The target is endoribonuclease YbeY from Actinomycetota.

Target sequence: MGAEDRPAVARRDGREPGRAAEVAVDLDDLAALLGDVLTAEGIPATAEASLQLVDADEIAALNAEHMGSAGPTDVLSFPLDGVSGPDDGASAGPSTDRDWIVGYVVVCPEVAAAQAADHAGSVADELALLVTHGGLHLCGWDHAEPAERDRMWARERELLGALGRTPARDPWEGAG

Starting binder sequence: MSRMERLLEELKKRIEEFIKDNPGVSEARKRFIVLYYEVLASHYEQLGTLSEDILRRMAEKYLN

Predicted structure:
């Protein structure tokens, strides 16, 4: 294992090989980014998470089941232990006998590629934005209300900037 | 075979039987259940860690 002082992120490219060839993704880089986002949000280095790439029809099925919404989406987040850890909220400390798995983030590179030019600019920048967005959701951020959305978008901008990943195009245009 | 490996194998068989025995379950739900299992199995394979509580909660919520 590397000497990284951040949560370990399991990763899987679940796309069909032909589809994976159409949109190149640096999955290791995105997993490292998710780990950096979790660290910045105060998740201890002993916690873990997972990052999954899926095709559009797969994420559409997940979106329907998880959100009750039709059609594909760009990213979904599924908390497992969340920010409270494996014991419901009493202690933030991980234990070596009880793993803390924050959750998993699912990204659809096909959707990211389709929207990138009008959003973050490039596919690479769009994927980084979506992973950051998904990571913040795992940490309890939400955008259901305008004030929550503005704070979450401000945090996304701050984190991406601090990590040297400012998007080529401003995806938060019109909101701040 | 470790205890977690046995639990994951048992969960996989339960999922296969659930899908076979419940043709009325939507394709969206079936795909979700399979992906959820694959995420958990892959996580354990790569990092050597997983929670029995997470497996139990998944089974309780989706395999009734």

All structures and binding effects described here are computed, not measured.

## Trial 1: Positions 32, 38 and 39

What do Phe32Tyr, Glu38Arg and Val39Tyr do together in the binder's second helix?

Prediction: The effect is strongly negative, and the starting design remains the parent sequence. Originally, Phe32 rests against target Leu62, Glu65 and Phe78, Glu38 forms a salt bridge with target Arg12, and Val39 meets target Gln52 and Tyr104. The variant cannot be placed reliably. Charge repulsion and crowding are plausible causes, but neither is isolated.

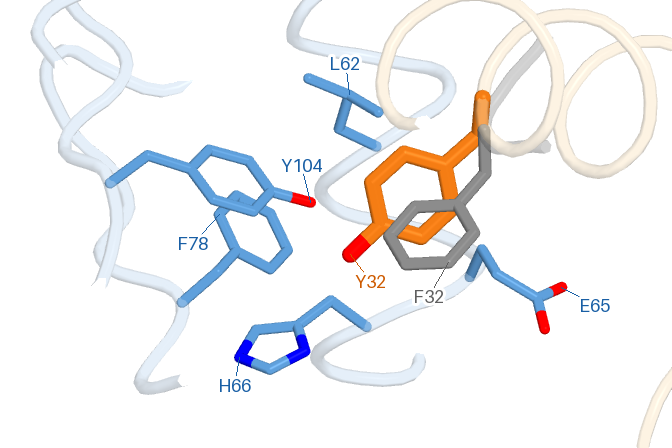
Phe32Tyr overlaid on the parent pose, with the old side chain gray, the new one orange, and target residues including Leu62, Glu65 and Phe78 blue. Dashes in these pictures mark polar contacts in a single prediction; the text follows the consensus of the predictions, so the two can differ.

## Trial 2: Positions 31, 35 and 47

How does the same helix respond to Arg31Lys, Leu35Trp and Leu47Tyr?

Prediction: The variant is much less likely to bind, by the model, and is dropped. In the parent, Arg31 pairs with target Asp57, Leu35 touches target Val54 and Leu62, and Leu47 lies against target Ala8, Ala10 and Glu48. No dependable pose emerges, perhaps because the aromatic rings need too much room.

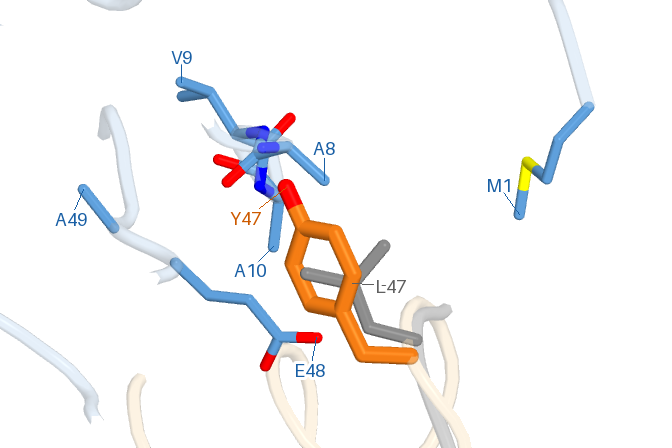
Leu47Tyr overlaid on the parent pose, near target Ala8, Ala10 and Glu48.

## Trial 3: Position 57

What follows from Arg57Tyr in the binder's third helix?

Prediction: The substitution is deleterious, so arginine stays. Its salt bridge to target Asp81 gives way to no lasting contact, suggesting that positive charge suits this acidic loop.

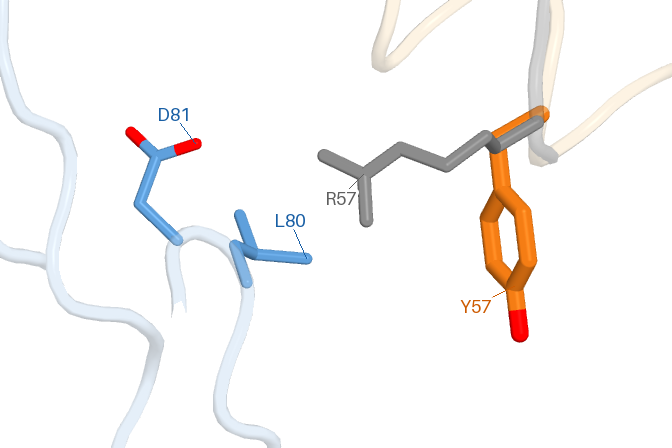
Arg57Tyr beside target Leu80 and Asp81.

## Trial 4: Positions 28, 32 and 35

What happens with Ala28Asn, Phe32Ile and Leu35Phe in the second helix?

Prediction: The combination is about neutral and is not kept. Asn28 touches target Ala61, as alanine does. Phe35 adds target Gln52 and Val106 to leucine's partners, while Ile32 trades target Phe78 for Ala61. Binder Arg29 and Arg31 lose some packing, so gains and losses may cancel.

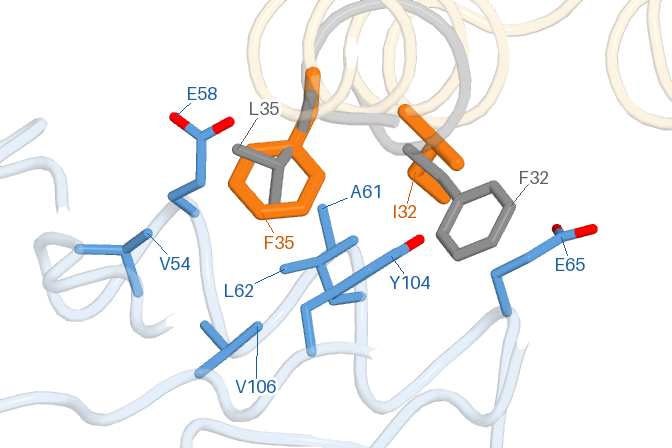
Leu35Phe and Phe32Ile among target Val54, Ala61, Leu62 and Val106.

## Trial 5: Position 36

Does Tyr36Thr, midway along the second helix, help or hurt?

Prediction: It is beneficial, and Thr36 enters the parent sequence. Tyrosine leans on target Leu80 and Tyr104, whereas threonine hydrogen-bonds to Tyr104. The smaller side chain may let the helix settle differently: binder Phe32 reaches target Tyr104, Leu35 reaches target Gln52, and Ser26 hydrogen-bonds to target Glu65, which loses its salt bridge with binder Arg29.

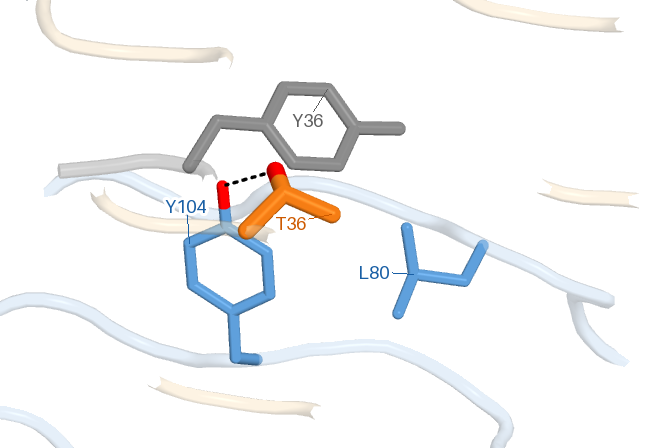
Tyr36Thr with target Leu80 and Tyr104.

## Trial 6: Position 35

What does Leu35Phe do on its own, next to the new threonine?

Prediction: The effect is positive, and Phe35 is carried forward. Here leucine contacts target Gln52 and Tyr104, while phenylalanine spans target Gln52, Val54, Glu58, Leu62 and Val106. The ring probably fills the largely nonpolar space between the target's strands and helix more fully. Binder Arg29 regains its salt bridge, while Ser26 loses its hydrogen bond.

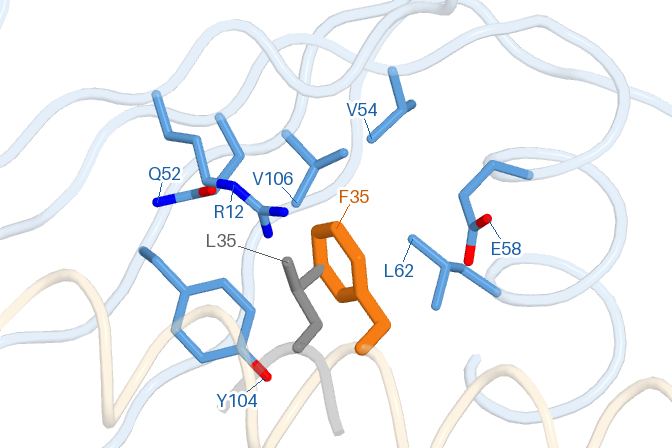
Leu35Phe among target Gln52, Val54, Leu62 and Val106.

## Trial 7: Position 47

How does the same exchange fare at the end of the second helix, as Leu47Phe?

Prediction: It is strongly deleterious, so leucine stays. The ring keeps target Ala8 and Ala10 but swaps Glu48 for Val9, and binder His43 loses target Ala49. This strand surface may accommodate a ring poorly.

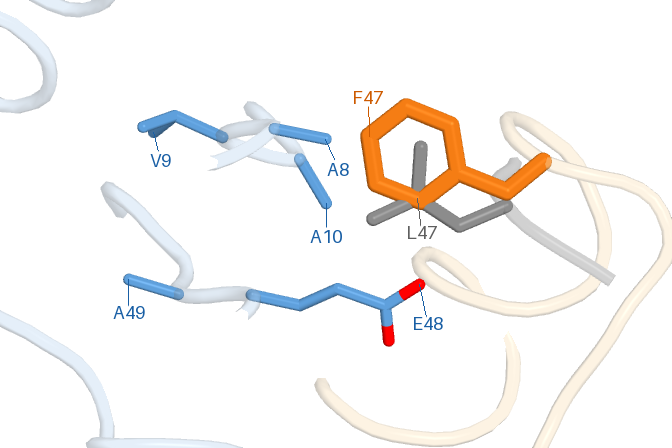
Leu47Phe against target Ala8, Val9, Ala10 and Glu48.

## Trial 8: Positions 15, 40 and 47

What if Leu47Phe comes with Ile15Val in the first helix and Leu40Phe in the second?

Prediction: Binding is far less likely, by the model, and the parent sequence stands. Position 15 has no stable target contact either way, and Phe40 firms up a marginal contact with target Leu80. Phe47 shifts as before, and binder His43 again loses target Ala49, making Leu47Phe the likeliest cause.

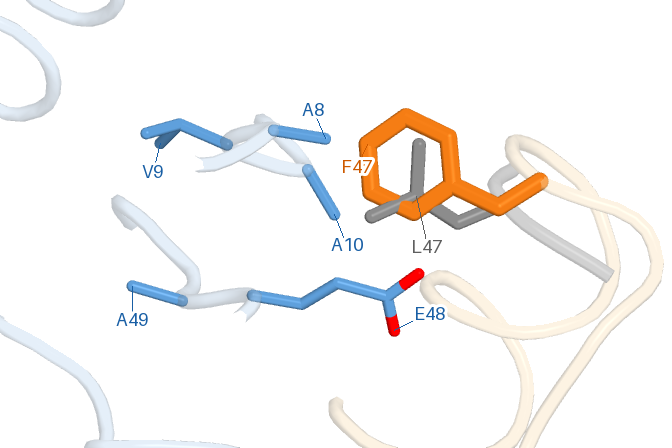
Leu47Phe in the triple variant, with target Ala8, Val9, Ala10 and Ala49.

## Trial 9: Positions 28, 32 and 40

And if Leu40Phe is combined with Ala28Asp and Phe32Val, all in the second helix?

Prediction: The set is beneficial, and all three join the parent sequence. Asp28 keeps the contact with target Ala61. Val32 retains target Leu62 and Glu65 while exchanging Phe78 for Ala61, and Phe40 settles against target Leu80, which leucine only grazes. Binder Thr36 loses its hydrogen bond. Better nonpolar fit may outweigh that loss, but no single substitution can take the credit.

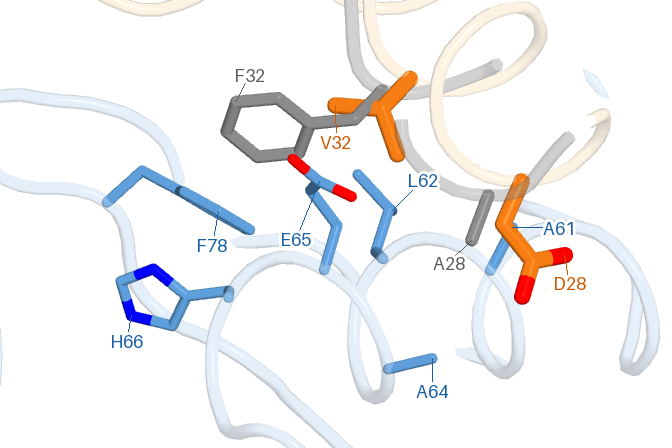
Phe32Val and Ala28Asp near target Ala61, Leu62, Glu65 and Phe78.

## Trial 10: Positions 35, 54 and 62

What comes of Phe35Met together with the third-helix substitutions Ile54Lys and Tyr62Arg?

Prediction: A large negative effect leaves the parent sequence unchanged. The binder shifts, with Met35 meeting target Leu62, His66 and Phe78 and abandoning phenylalanine's strand contacts. Lys54 replaces packing against target Leu80 and Ile101 with salt bridges to target Glu48 and Asp99, while binder position 62 stays peripheral. The new charge pairs apparently cannot make up for the lost packing.

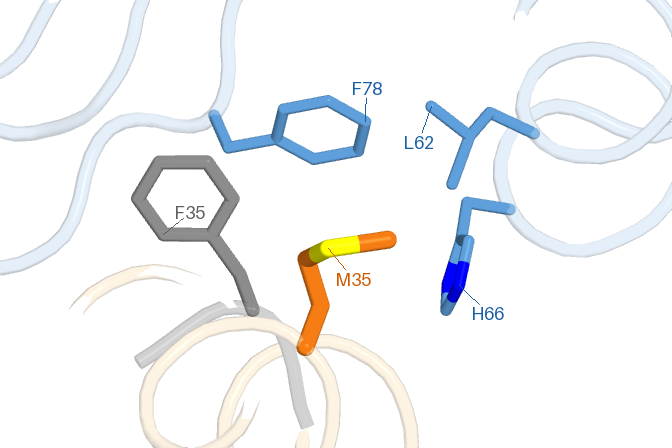
Phe35Met near target Leu62, His66 and Phe78, with the old binder overlaid on the new pose.

## Trial 11: Position 47

What does a smaller side chain, Leu47Ala, do at the second helix's end?

Prediction: It is highly deleterious and is discarded. Alanine loses target Ala8 and Ala10 and only brushes Glu48, so it seems too short to cover this patch.

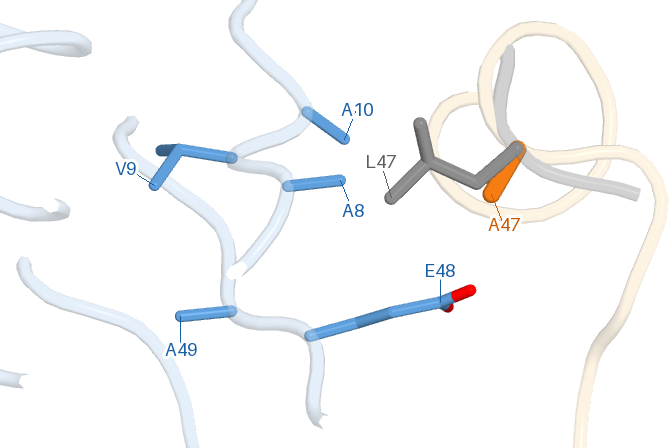
Leu47Ala facing target Ala8, Ala10 and Glu48.

## Trial 12: Position 29

How does Arg29Trp fare near the start of the second helix?

Prediction: The effect is roughly neutral, and arginine stays. Tryptophan still lies against target Glu65 but cannot form the salt bridge, while binder Phe35 gains target Tyr104. That bridge appears dispensable.

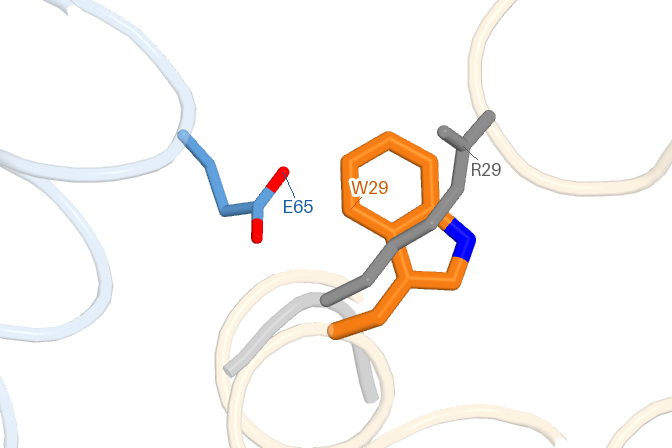
Arg29Trp beside target Glu65.

## Trial 13: Position 47

What does Leu47Tyr do when made alone?

Prediction: By the model, this variant is much less likely to bind, so it is set aside. Leucine's fit against target Ala8, Ala10 and Glu48 gives way to no trustworthy pose. As with phenylalanine, ring shape may be the problem.

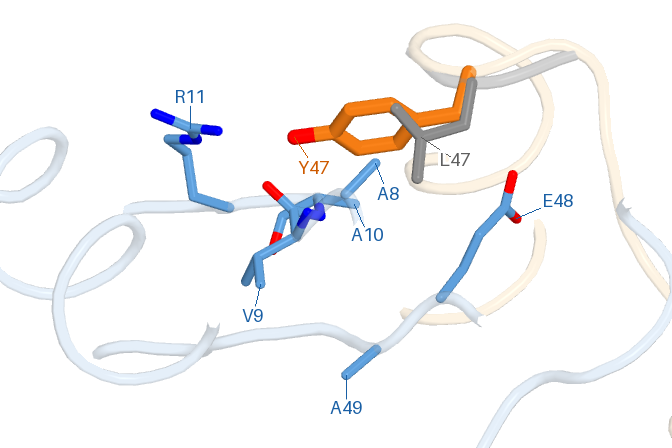
Leu47Tyr overlaid on the parent pose, with target Ala8, Ala10, Arg11 and Glu48.

## Trial 14: Position 39

What is the effect of Val39Met in the middle of the second helix?

Prediction: It is strongly negative, and valine is retained. Methionine adds target Ser50 to Gln52 and Tyr104, yet binder His43, Thr49 and Ile54 lose packing against target Ala49, Glu48 and Leu80, respectively. The longer chain may prop the neighboring interface open.

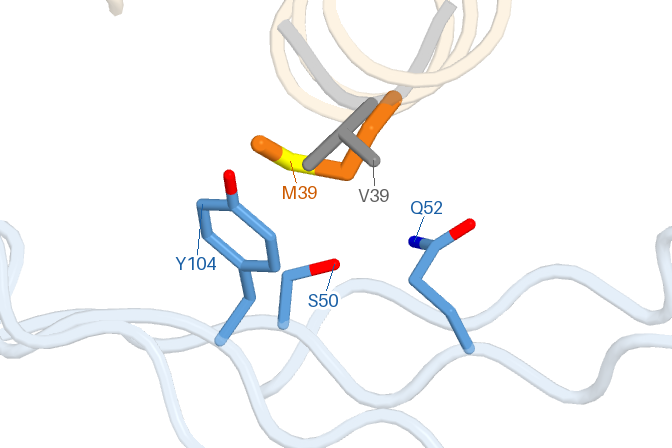
Val39Met over target Ser50, Gln52 and Tyr104.

## Trial 15: Positions 28, 47 and 54

How do Asp28Ala, Leu47Gln and Ile54Val act together across the second and third helices?

Prediction: They are strongly deleterious, and none is kept. Position 28 moves from target Ala61 to Ala64, Gln47 only skims leucine's partners, and Val54 keeps target Ile101 but loses Leu80. Binder Arg29 and Arg31 also lose salt bridges. Reduced nonpolar coverage may contribute, though the causes cannot be separated.

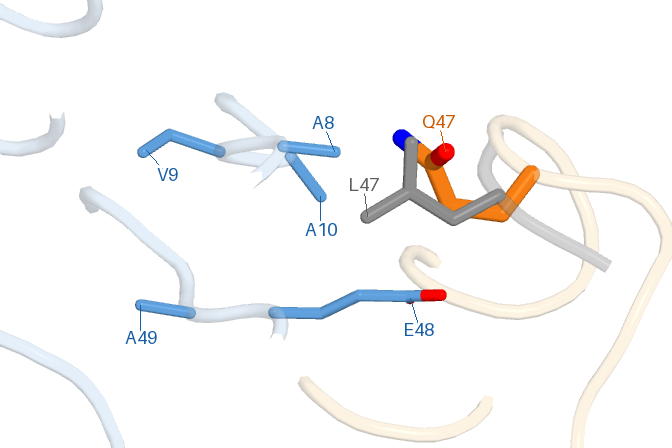
Leu47Gln near target Ala8, Ala10 and Glu48.

## Trial 16: Position 28

What follows from Asp28Asn, early in the second helix?

Prediction: The effect is large and negative, so aspartate stays. Asp28 touches target Ala61, while the variant has no reliable placement. The contacts do not explain this, especially as asparagine is tolerated in the combination of trial 4.

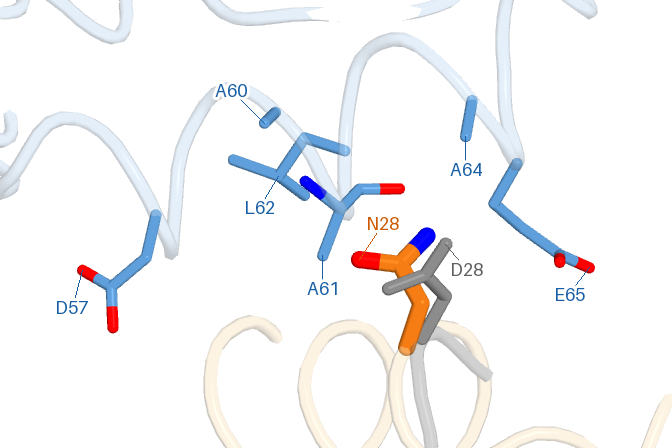
Asp28Asn overlaid on the parent pose, near target Ala61, Ala64 and Glu65.

## Trial 17: Position 43

Does His43Phe, later in that helix, help or hurt?

Prediction: It is deleterious, and histidine remains. Both rings contact target Ala49 and Ile101. Phenylalanine adds packing against target Glu48 and Ser50 but loses Ala10 and the hydrogen bond to Glu48, suggesting that this site prefers a polar ring.

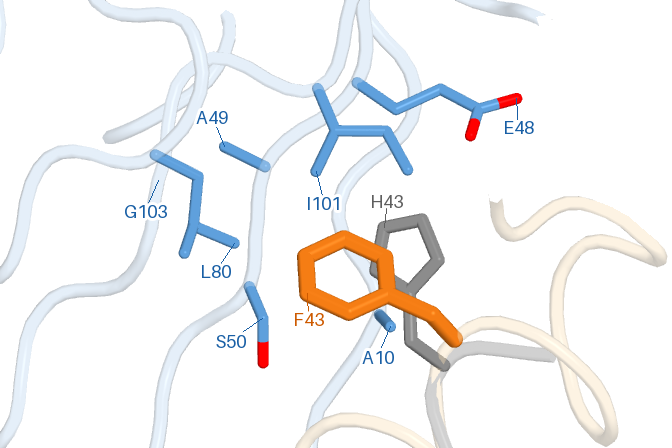
His43Phe among target Ala10, Glu48, Ala49, Ser50 and Ile101.

## What this target wants

The best design carries Ala28Asp, Phe32Val, Leu35Phe, Tyr36Thr and Leu40Phe. It has a confidently modelled interface and is predicted to be far more likely to bind than the start.

Final binder sequence: MSRMERLLEELKKRIEEFIKDNPGVSEDRKRVIVFTYEVFASHYEQLGTLSEDILRRMAEKYLN

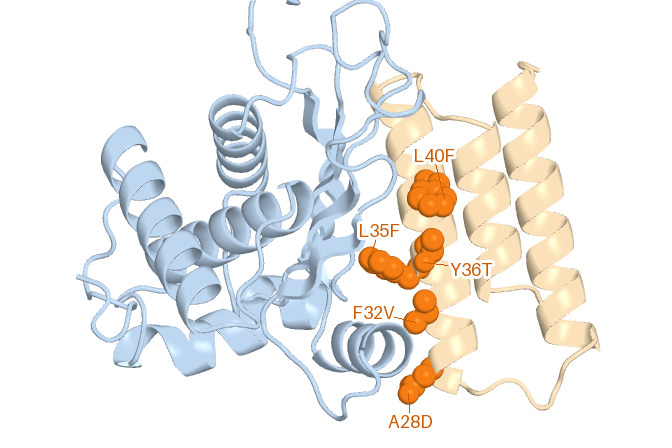
The final complex, with the target pale blue, the binder pale orange and the substituted side chains as orange spheres.

The predictions favor a second helix with closely sized nonpolar side chains: Phe35 between target Val54, Leu62 and Val106, compact Val39 over target Gln52 and Tyr104, and Leu47 on target Ala8 and Ala10. They prefer threonine to tyrosine at binder position 36, and support Asp28, Val32 and Phe40 as a group.

Among polar contacts, they favor His43 hydrogen-bonding to target Glu48 and Arg57 pairing with target Asp81. The salt bridges from binder Arg31 and Glu38 to target Asp57 and Arg12 persist, as does binder Ile54 against target Leu80 and Ile101, though none is tested alone. Binder position 29 accepts arginine or tryptophan.

The predictions disfavor phenylalanine, tyrosine or alanine at binder position 47, methionine at 39, phenylalanine at 43, tyrosine at 57 and, in the final background, asparagine at 28.